User: The target is a peptidase from Phnomibacter, and the binder is a 77-residue minibinder.

Target sequence: MDSANTNTSLSAKRDSLRAILPQWLRSKNFNTTEVIIADLSMHSGLPRMVLMDVLTGKVLDSGMVAHGAGGDAFAATARFSNVPNSYCSSLGRYRIGGSYKGNFGKAYKLHGLDASNSNAFERLVVLHAYDCVPDTIPYPDMICNSLGCPMISYAFLNRLSKKIAASDKPMLLWIIN

Starting binder: MSREARRAQRIYEILKDWIQFQLEMAYLLYRIALAVRRAGGSGAAVREARRKVREIRRKVAKKRREVIRDIRRILRE

Computed backbone of the complex, before any changes:
Amino acid sequence: MDSANTNTSLSAKRDSLRAILPQWLRSKNFNTTEVIIADLSMHSGLPRMVLMDVLTGKVLDSGMVAHGAGGDAFAATARFSNVPNSYCSSLGRYRIGGSYKGNFGKAYKLHGLDASNSNAFERLVVLHAYDCVPDTIPYPDMICNSLGCPMISYAFLNRLSKKIAASDKPMLLWIIN
Amino acid sequence: MSREARRAQRIYEILKDWIQFQLEMAYLLYRIALAVRRAGGSGAAVREARRKVREIRRKVAKKRREVIRDIRRILRE
């Protein structure tokens, strides 16, 4: 009675995304080699945000990401909504837009590309860092929550920023369940 | 954007920072309660929890002062 189902499910999700990503990325004029995926069905204390090579499926980098506090502020997994002021995370594909300097340092505007996240820009959903997100895996403990933004550690954001800055085309962030 | 609109946006960002900070403090208090429960309410666990709550209270007081100070400064500009 073992964990085989967990490993298969995680691998299957990435394989499914890789089947559709090359065509979609080309059609939208996105970076076709690397994508960022956040699987918010996973426990928040696990490194559930990954930078993935599209061709091979290899995880190039990973870290924890906080989800929105909407629904249950002490839940280890996310509840999803596109409603303004719900404080929930929103499922779907995002174009990572321009950087700016916010109250938490460097942040990236996020533009929702699906019906499920169409209000993201209006809701001020951004990719940003905050001190409460650890760099070491705290599992089985959950991490802190956000107001709906995908929120990561400063070290992880710094590494992702280098990839985003080096990319000639927009990079995709895909928040899945 | 007008000067008034820029000031309003700055205040809005300060308030968002304050709310995010409060979510973090709520998370820490929740973790403290779990630690006490896991320890069966032992005297040692309760003493450690009291120390951590005092630290959180100091952080909240400091942050509140900073938020109010920053908002007042912007309103005087």
């Amino acid at each position: 009675m073992d964990s085989a189902n967990t490993n298969t499910s995680l691998s299957a999700k990435r394989d499914s995304l890789r089947a559709i990503l090359p065509q979609w990325l080309r059609s939208k004029n996105f970076n076709t080699t690397e994508v960022i995926i956040a699987d918010l069905s996973m426990h928040s204390g696990l490194p559930r945000m990954v930078l993935m090579d599209v061709l091979t499926g290899k995880v190039l980098d990973s870290g924890m990401v906080a989800h929105g506090a909407g629904g249950d502020a002490f839940a280890a997994t996310a509840r999803f909504s596109n409603v303004p002021n719900s404080y929930c995370s929103s499922l779907g594909r995002y174009r990572i837009g321009g950087s700016y300097k916010g109250n938490f340092g460097k942040a990236y505007k996020l533009h929702g590309l699906d019906a499920s996240n169409s209000n993201a820009f209006e809701r001020l959903v951004v990719l940003h860092a905050y001190d409460c997100v650890p760099d070491t895996i705290p599992y089985p403990d959950m991490i802190c929550n956000s107001l709906g933004c995908p929120m990561i550690s400063y070290a992880f954001l710094n590494r992702l920023s280098k990839k985003i800055a080096a990319s000639d085309k927009p990079m995709l962030l895909w928040i899945i369940n | 954007m007008s000067r008034e609109a820029r000031r309003a946006q700055r205040i809005y960002e300060i308030l968002k920072d304050w709310i995010q900070f409060q979510l973090e403090m709520a998370y820490l208090l929740y973790r403290i309660a779990l630690a006490v429960r896991r320890a069966g309410g032992s005297g040692a666990a309760v003493r450690e929890a009291r120390r951590k709550v005092r630290e959180i209270r100091r952080k909240v007081a400091k942050k509140r002062r900073e938020v109010i100070r920053d908002i007042r400064r912007i309103l005087r500009e």

Where do they meet?

Model: The binder's first helix lies across target loops that present F104, Y130, the acidic D141 and the stretch from M142 to L147. All structures and outcomes here are computed, with no experimental measurement behind them. Each variant is built on, and compared with, the best design so far: the incumbent.

User: What do the binder mutations E13Q and R31N do together?

Model: They are predicted to weaken binding, so the starting design stays. In that design, E13 makes a backbone hydrogen bond with target N103, and R31 forms a salt bridge with target D141. Short, neutral asparagine cannot replace that bridge, a plausible cost, but the variant has no reliable pose and the two effects cannot be separated.

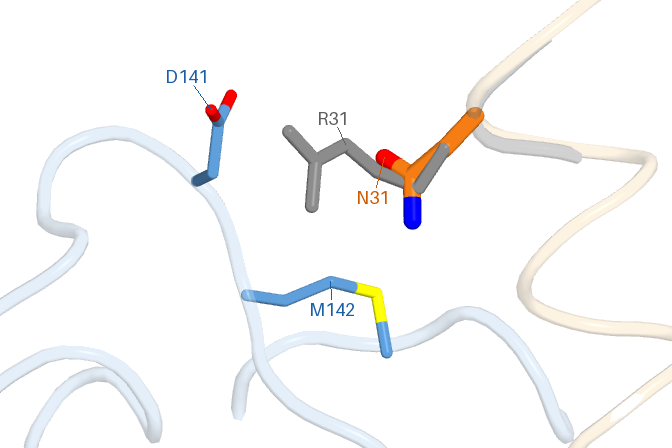
R31N overlaid on the earlier pose near target D141 and M142, with the old side chain gray, the new one orange and target residues blue. Throughout, dashed lines are the polar contacts of just the one model drawn; only those that persist from model to model count as bonds in the text.

User: How about K16L with I19K?

Model: Predicted affinity rises sharply, and this variant becomes the incumbent. Binder K19 keeps the contact isoleucine had with target L147 and adds a hydrogen bond to target Y87. L16, like the lysine before it, only grazes target L124 and L147, and now brushes F104 too. Leucine may suit those nonpolar neighbors, while K19 offers both a greasy stem and a polar tip, though neither mutation can take sole credit.

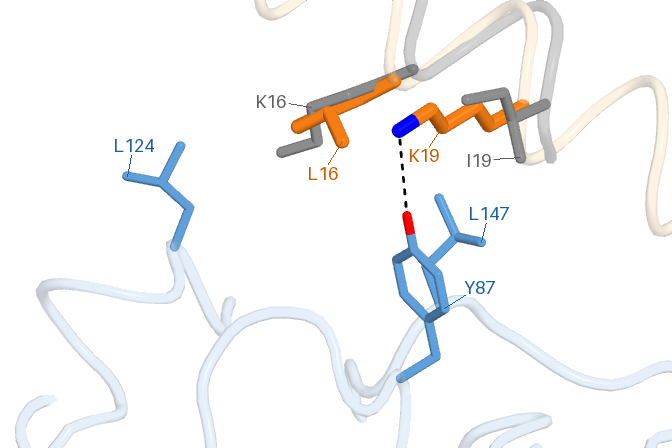
I19K and K16L beside target Y87, L124 and L147.

User: And R31L?

Model: The modelled interaction gets much weaker. Arginine lies against target D141 and pairs with its charge, whereas leucine offers a carboxylate no such partner. The variant's placement is uncertain, but this single mutation suggests that the salt bridge matters.

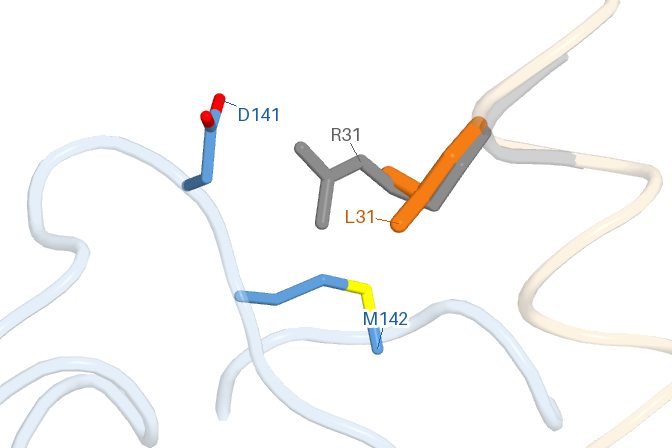
R31L laid onto the earlier pose, with target D141 and M142.

User: What happens with L23D?

Model: It is predicted to destabilize the complex severely. Binder L23 rests on target A69, N145 and S146. No dependable pose emerges for aspartate, but burying a charge where leucine sits would probably be costly.

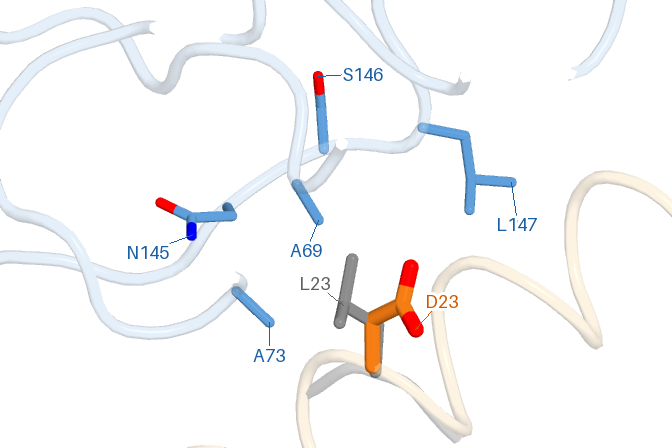
L23D overlaid on the earlier pose among target A69, A73, N145, S146 and L147.

User: What about E24T plus L28Y?

Model: This pair is predicted to strengthen binding, and both mutations are carried forward. Binder T24 gives up glutamate's hydrogen bond to target Y130 but still sits against Y130 and C132. Y28 reaches target C132, where leucine had no lasting contact. The added packing may outweigh the lost bond, although either mutation could be responsible.

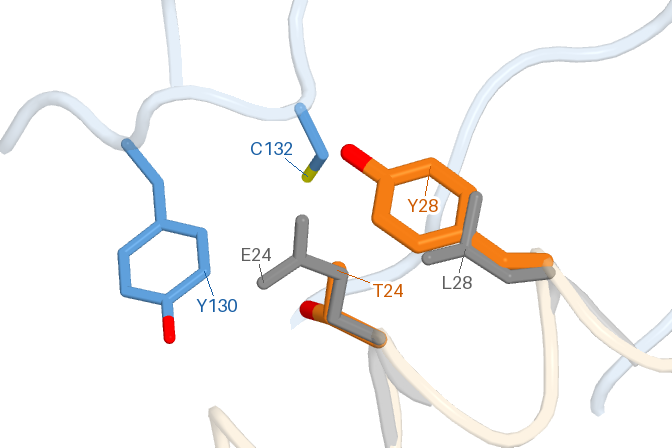
E24T and L28Y with target Y130 and C132.

User: How does Q20Y with F21Y fare?

Model: Predicted affinity falls steeply. Binder Q20 nestles among target F104, Y130 and M151 and hydrogen bonds to the N145 backbone. Y20 keeps those packing partners but bonds instead to target H128 and the L147 backbone, while binder L23 gains contact with L147. Position 21 only skims target Y130 either way. The extra contacts do not explain the drop; losing the N145 bond or accommodating a bulky ring might.

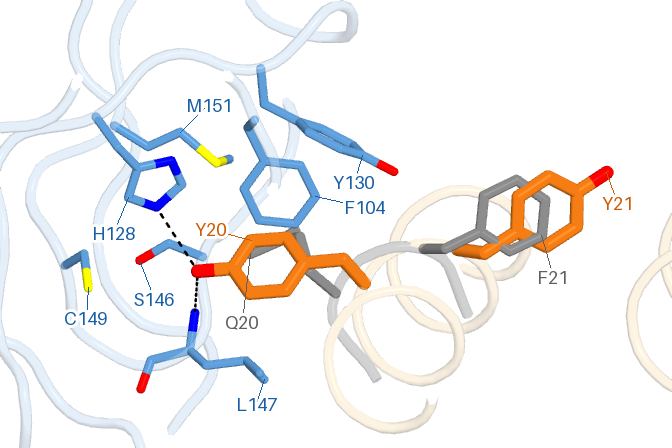
Q20Y and F21Y with target F104, H128, Y130, L147 and M151.

User: And Q20W together with L23I?

Model: Binding is predicted to weaken greatly, and the variant cannot be placed with confidence. Tryptophan may crowd the space where binder Q20 bonds to the target N145 backbone, and branched isoleucine may fit less well than leucine against target A69, N145 and S146. Their separate contributions are unknown.

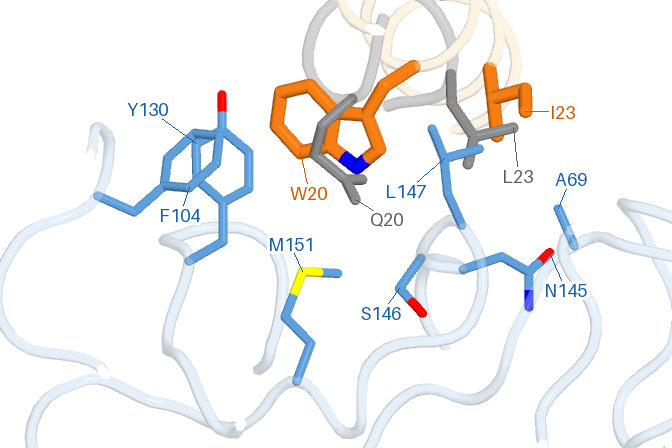
Q20W and L23I near target A69, F104, Y130, N145 and S146.

User: What does Y27R do?

Model: It makes the modelled interaction far weaker. Binder Y27 lies along target M142, I143 and C144 and hydrogen bonds to the M142 backbone. A flexible, charged arginine probably cannot reproduce the ring's fit, though there is no trustworthy pose to show it.

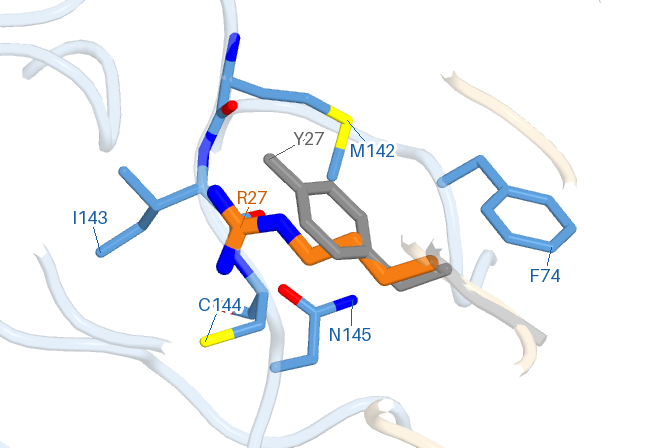
R27 from Y27R overlaid on the earlier pose, with target F74 and M142 through N145.

User: What about Q9I combined with R31N?

Model: The complex is predicted to be much less stable. Binder position 9 loses its faint touch on target L124, and N31 retains neither arginine's packing nor its salt bridge with target D141. The binder also shifts, separating its L23 from target N145 and its Y28 from target C132. Given R31L, losing the arginine is the likelier cause.

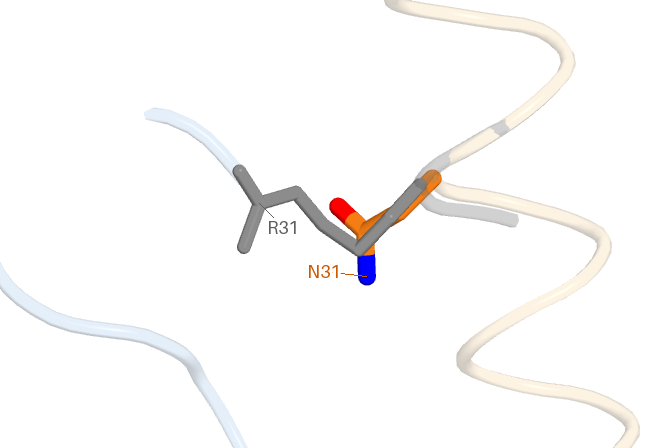
R31N with the old binder laid onto the new pose and no target residue near enough to draw.

User: And R37E?

Model: Predicted affinity is essentially unchanged, so the incumbent stays. Neither side chain makes steady contact with the target, which probably explains why reversing the charge is tolerated.

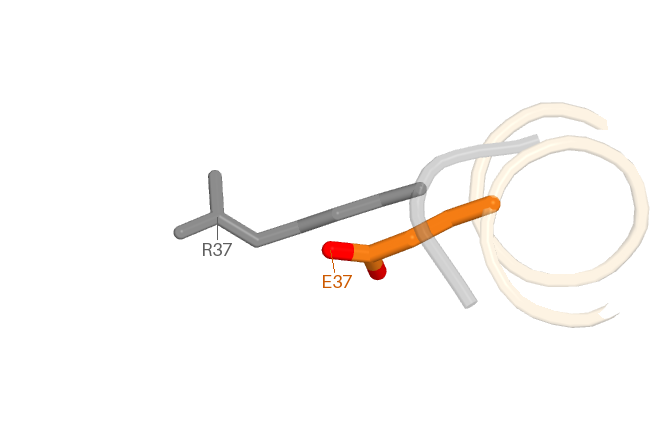
R37E, with no target residue close enough to show.

User: How about Y12E and E13D?

Model: The modelled interaction holds about level, and neither is kept. Binder position 12 loses its packing against target L124, while D13 makes a backbone hydrogen bond with target N103, which E13 only brushes in the incumbent. The changes may cancel, or both may matter little.

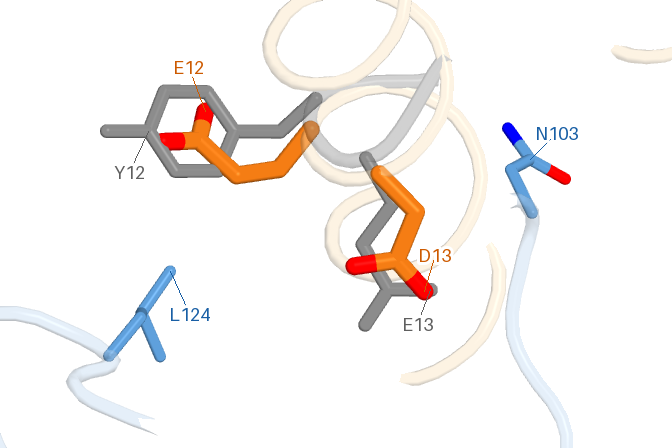
E13D and Y12E with target N103 and L124.

User: What comes of D17V?

Model: It is predicted to stabilize the complex and joins the incumbent. Valine touches target N103 and F104 just as aspartate does, and binder L16 now settles against target L147. An uncharged, nonpolar side chain is plausibly a better neighbor for the F104 ring.

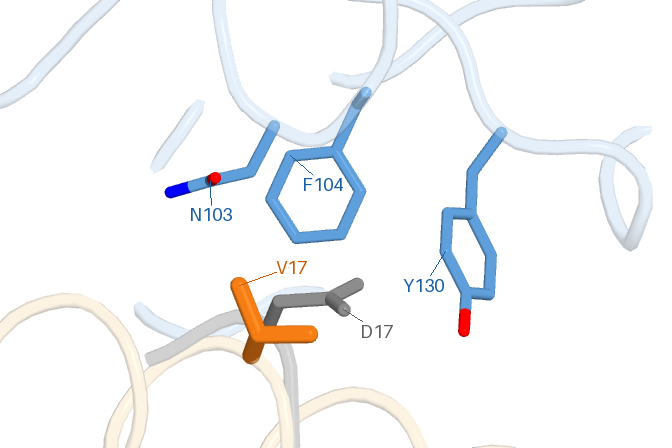
D17V beside target N103, F104 and Y130.

User: And Q20K?

Model: Predicted affinity falls. Lysine keeps glutamine's contacts with target F104, Y130, L147 and M151, but trades the N145 backbone bond for one to H128. Binder L16 also loses its packing on target L147. Tyrosine at this position gives up the same bond, suggesting that H128 is a poor substitute for the N145 backbone.

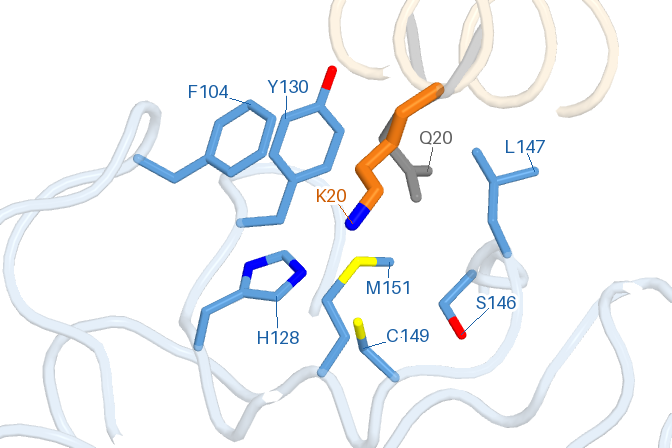
Q20K among target F104, H128, Y130, L147 and M151.

User: What about Y27Q?

Model: It is predicted to weaken binding. Glutamine keeps contact with target C144 but leaves M142 and I143, instead touching F74 and hydrogen bonding to N145 and the A73 backbone. These polar links apparently do not repay the loss of tyrosine's broad ring and its bond to the M142 backbone.

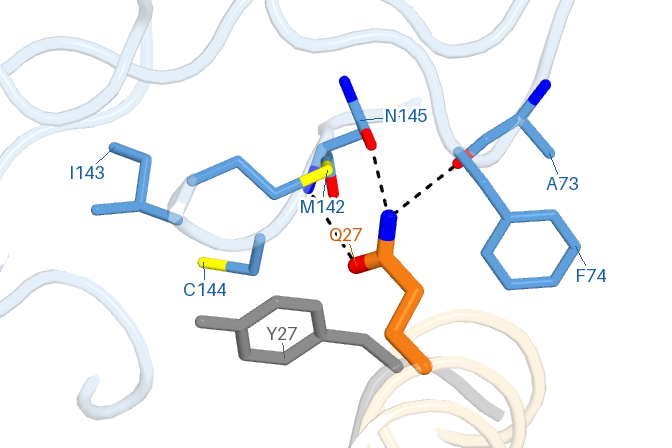
Y27Q with target A73, F74 and M142 through N145.

User: How does V17A with R38E turn out?

Model: Predicted binding stays about the same, and the incumbent remains. Binder A17 still touches target N103 and F104, while E38 loses arginine's salt bridge to target D141. Elsewhere, binder E13 and Q20 gain backbone hydrogen bonds with target N103 and L147, respectively, and binder L16 loses its packing on L147. The R38 bridge seems more dispensable than that of R31, though the gains could mask a cost.

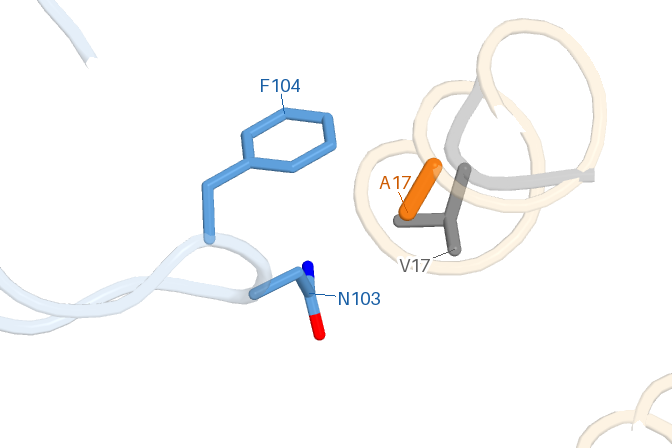
V17A next to target N103 and F104.

User: Which design comes out best overall?

Model: The one carrying K16L, D17V, I19K, E24T and L28Y. It is predicted to bind far more strongly than the starting design, and its interface is confidently modelled.

Final sequence: MSREARRAQRIYEILLVWKQFQLTMAYYLYRIALAVRRAGGSGAAVREARRKVREIRRKVAKKRREVIRDIRRILRE

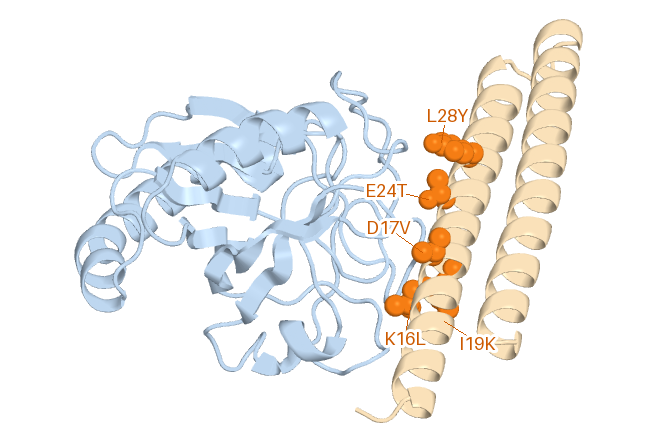
The whole final complex, with the target pale blue, the binder pale orange and side chains that differ from the start as orange spheres.

User: So what does this target want from a binder?

Model: The predictions favor a helix anchored by glutamine at 20 bonding to the target N145 backbone, leucine at 23 against target A69, N145 and S146, tyrosine at 27 along target M142 through C144, and arginine at 31 paired with target D141.

Around that core, they favor a small nonpolar residue at 17 beside target F104. Two pairs are also favored, each supported only as a pair: binder L16 and K19 at the target's Y87 and L147 patch, and binder T24 and Y28 at its Y130 and C132 patch. Binder positions 12, 37 and 38 appear more forgiving.

They argue against removing arginine from 31, putting an acid at 23, replacing the ring at 27 with a flexible polar chain, or placing lysine at 20. Large aromatics at 20 also look unfavorable, though they appear only alongside other mutations. At 20 and 27, the predictions favor keeping the existing backbone hydrogen bonds over gaining new ones nearby.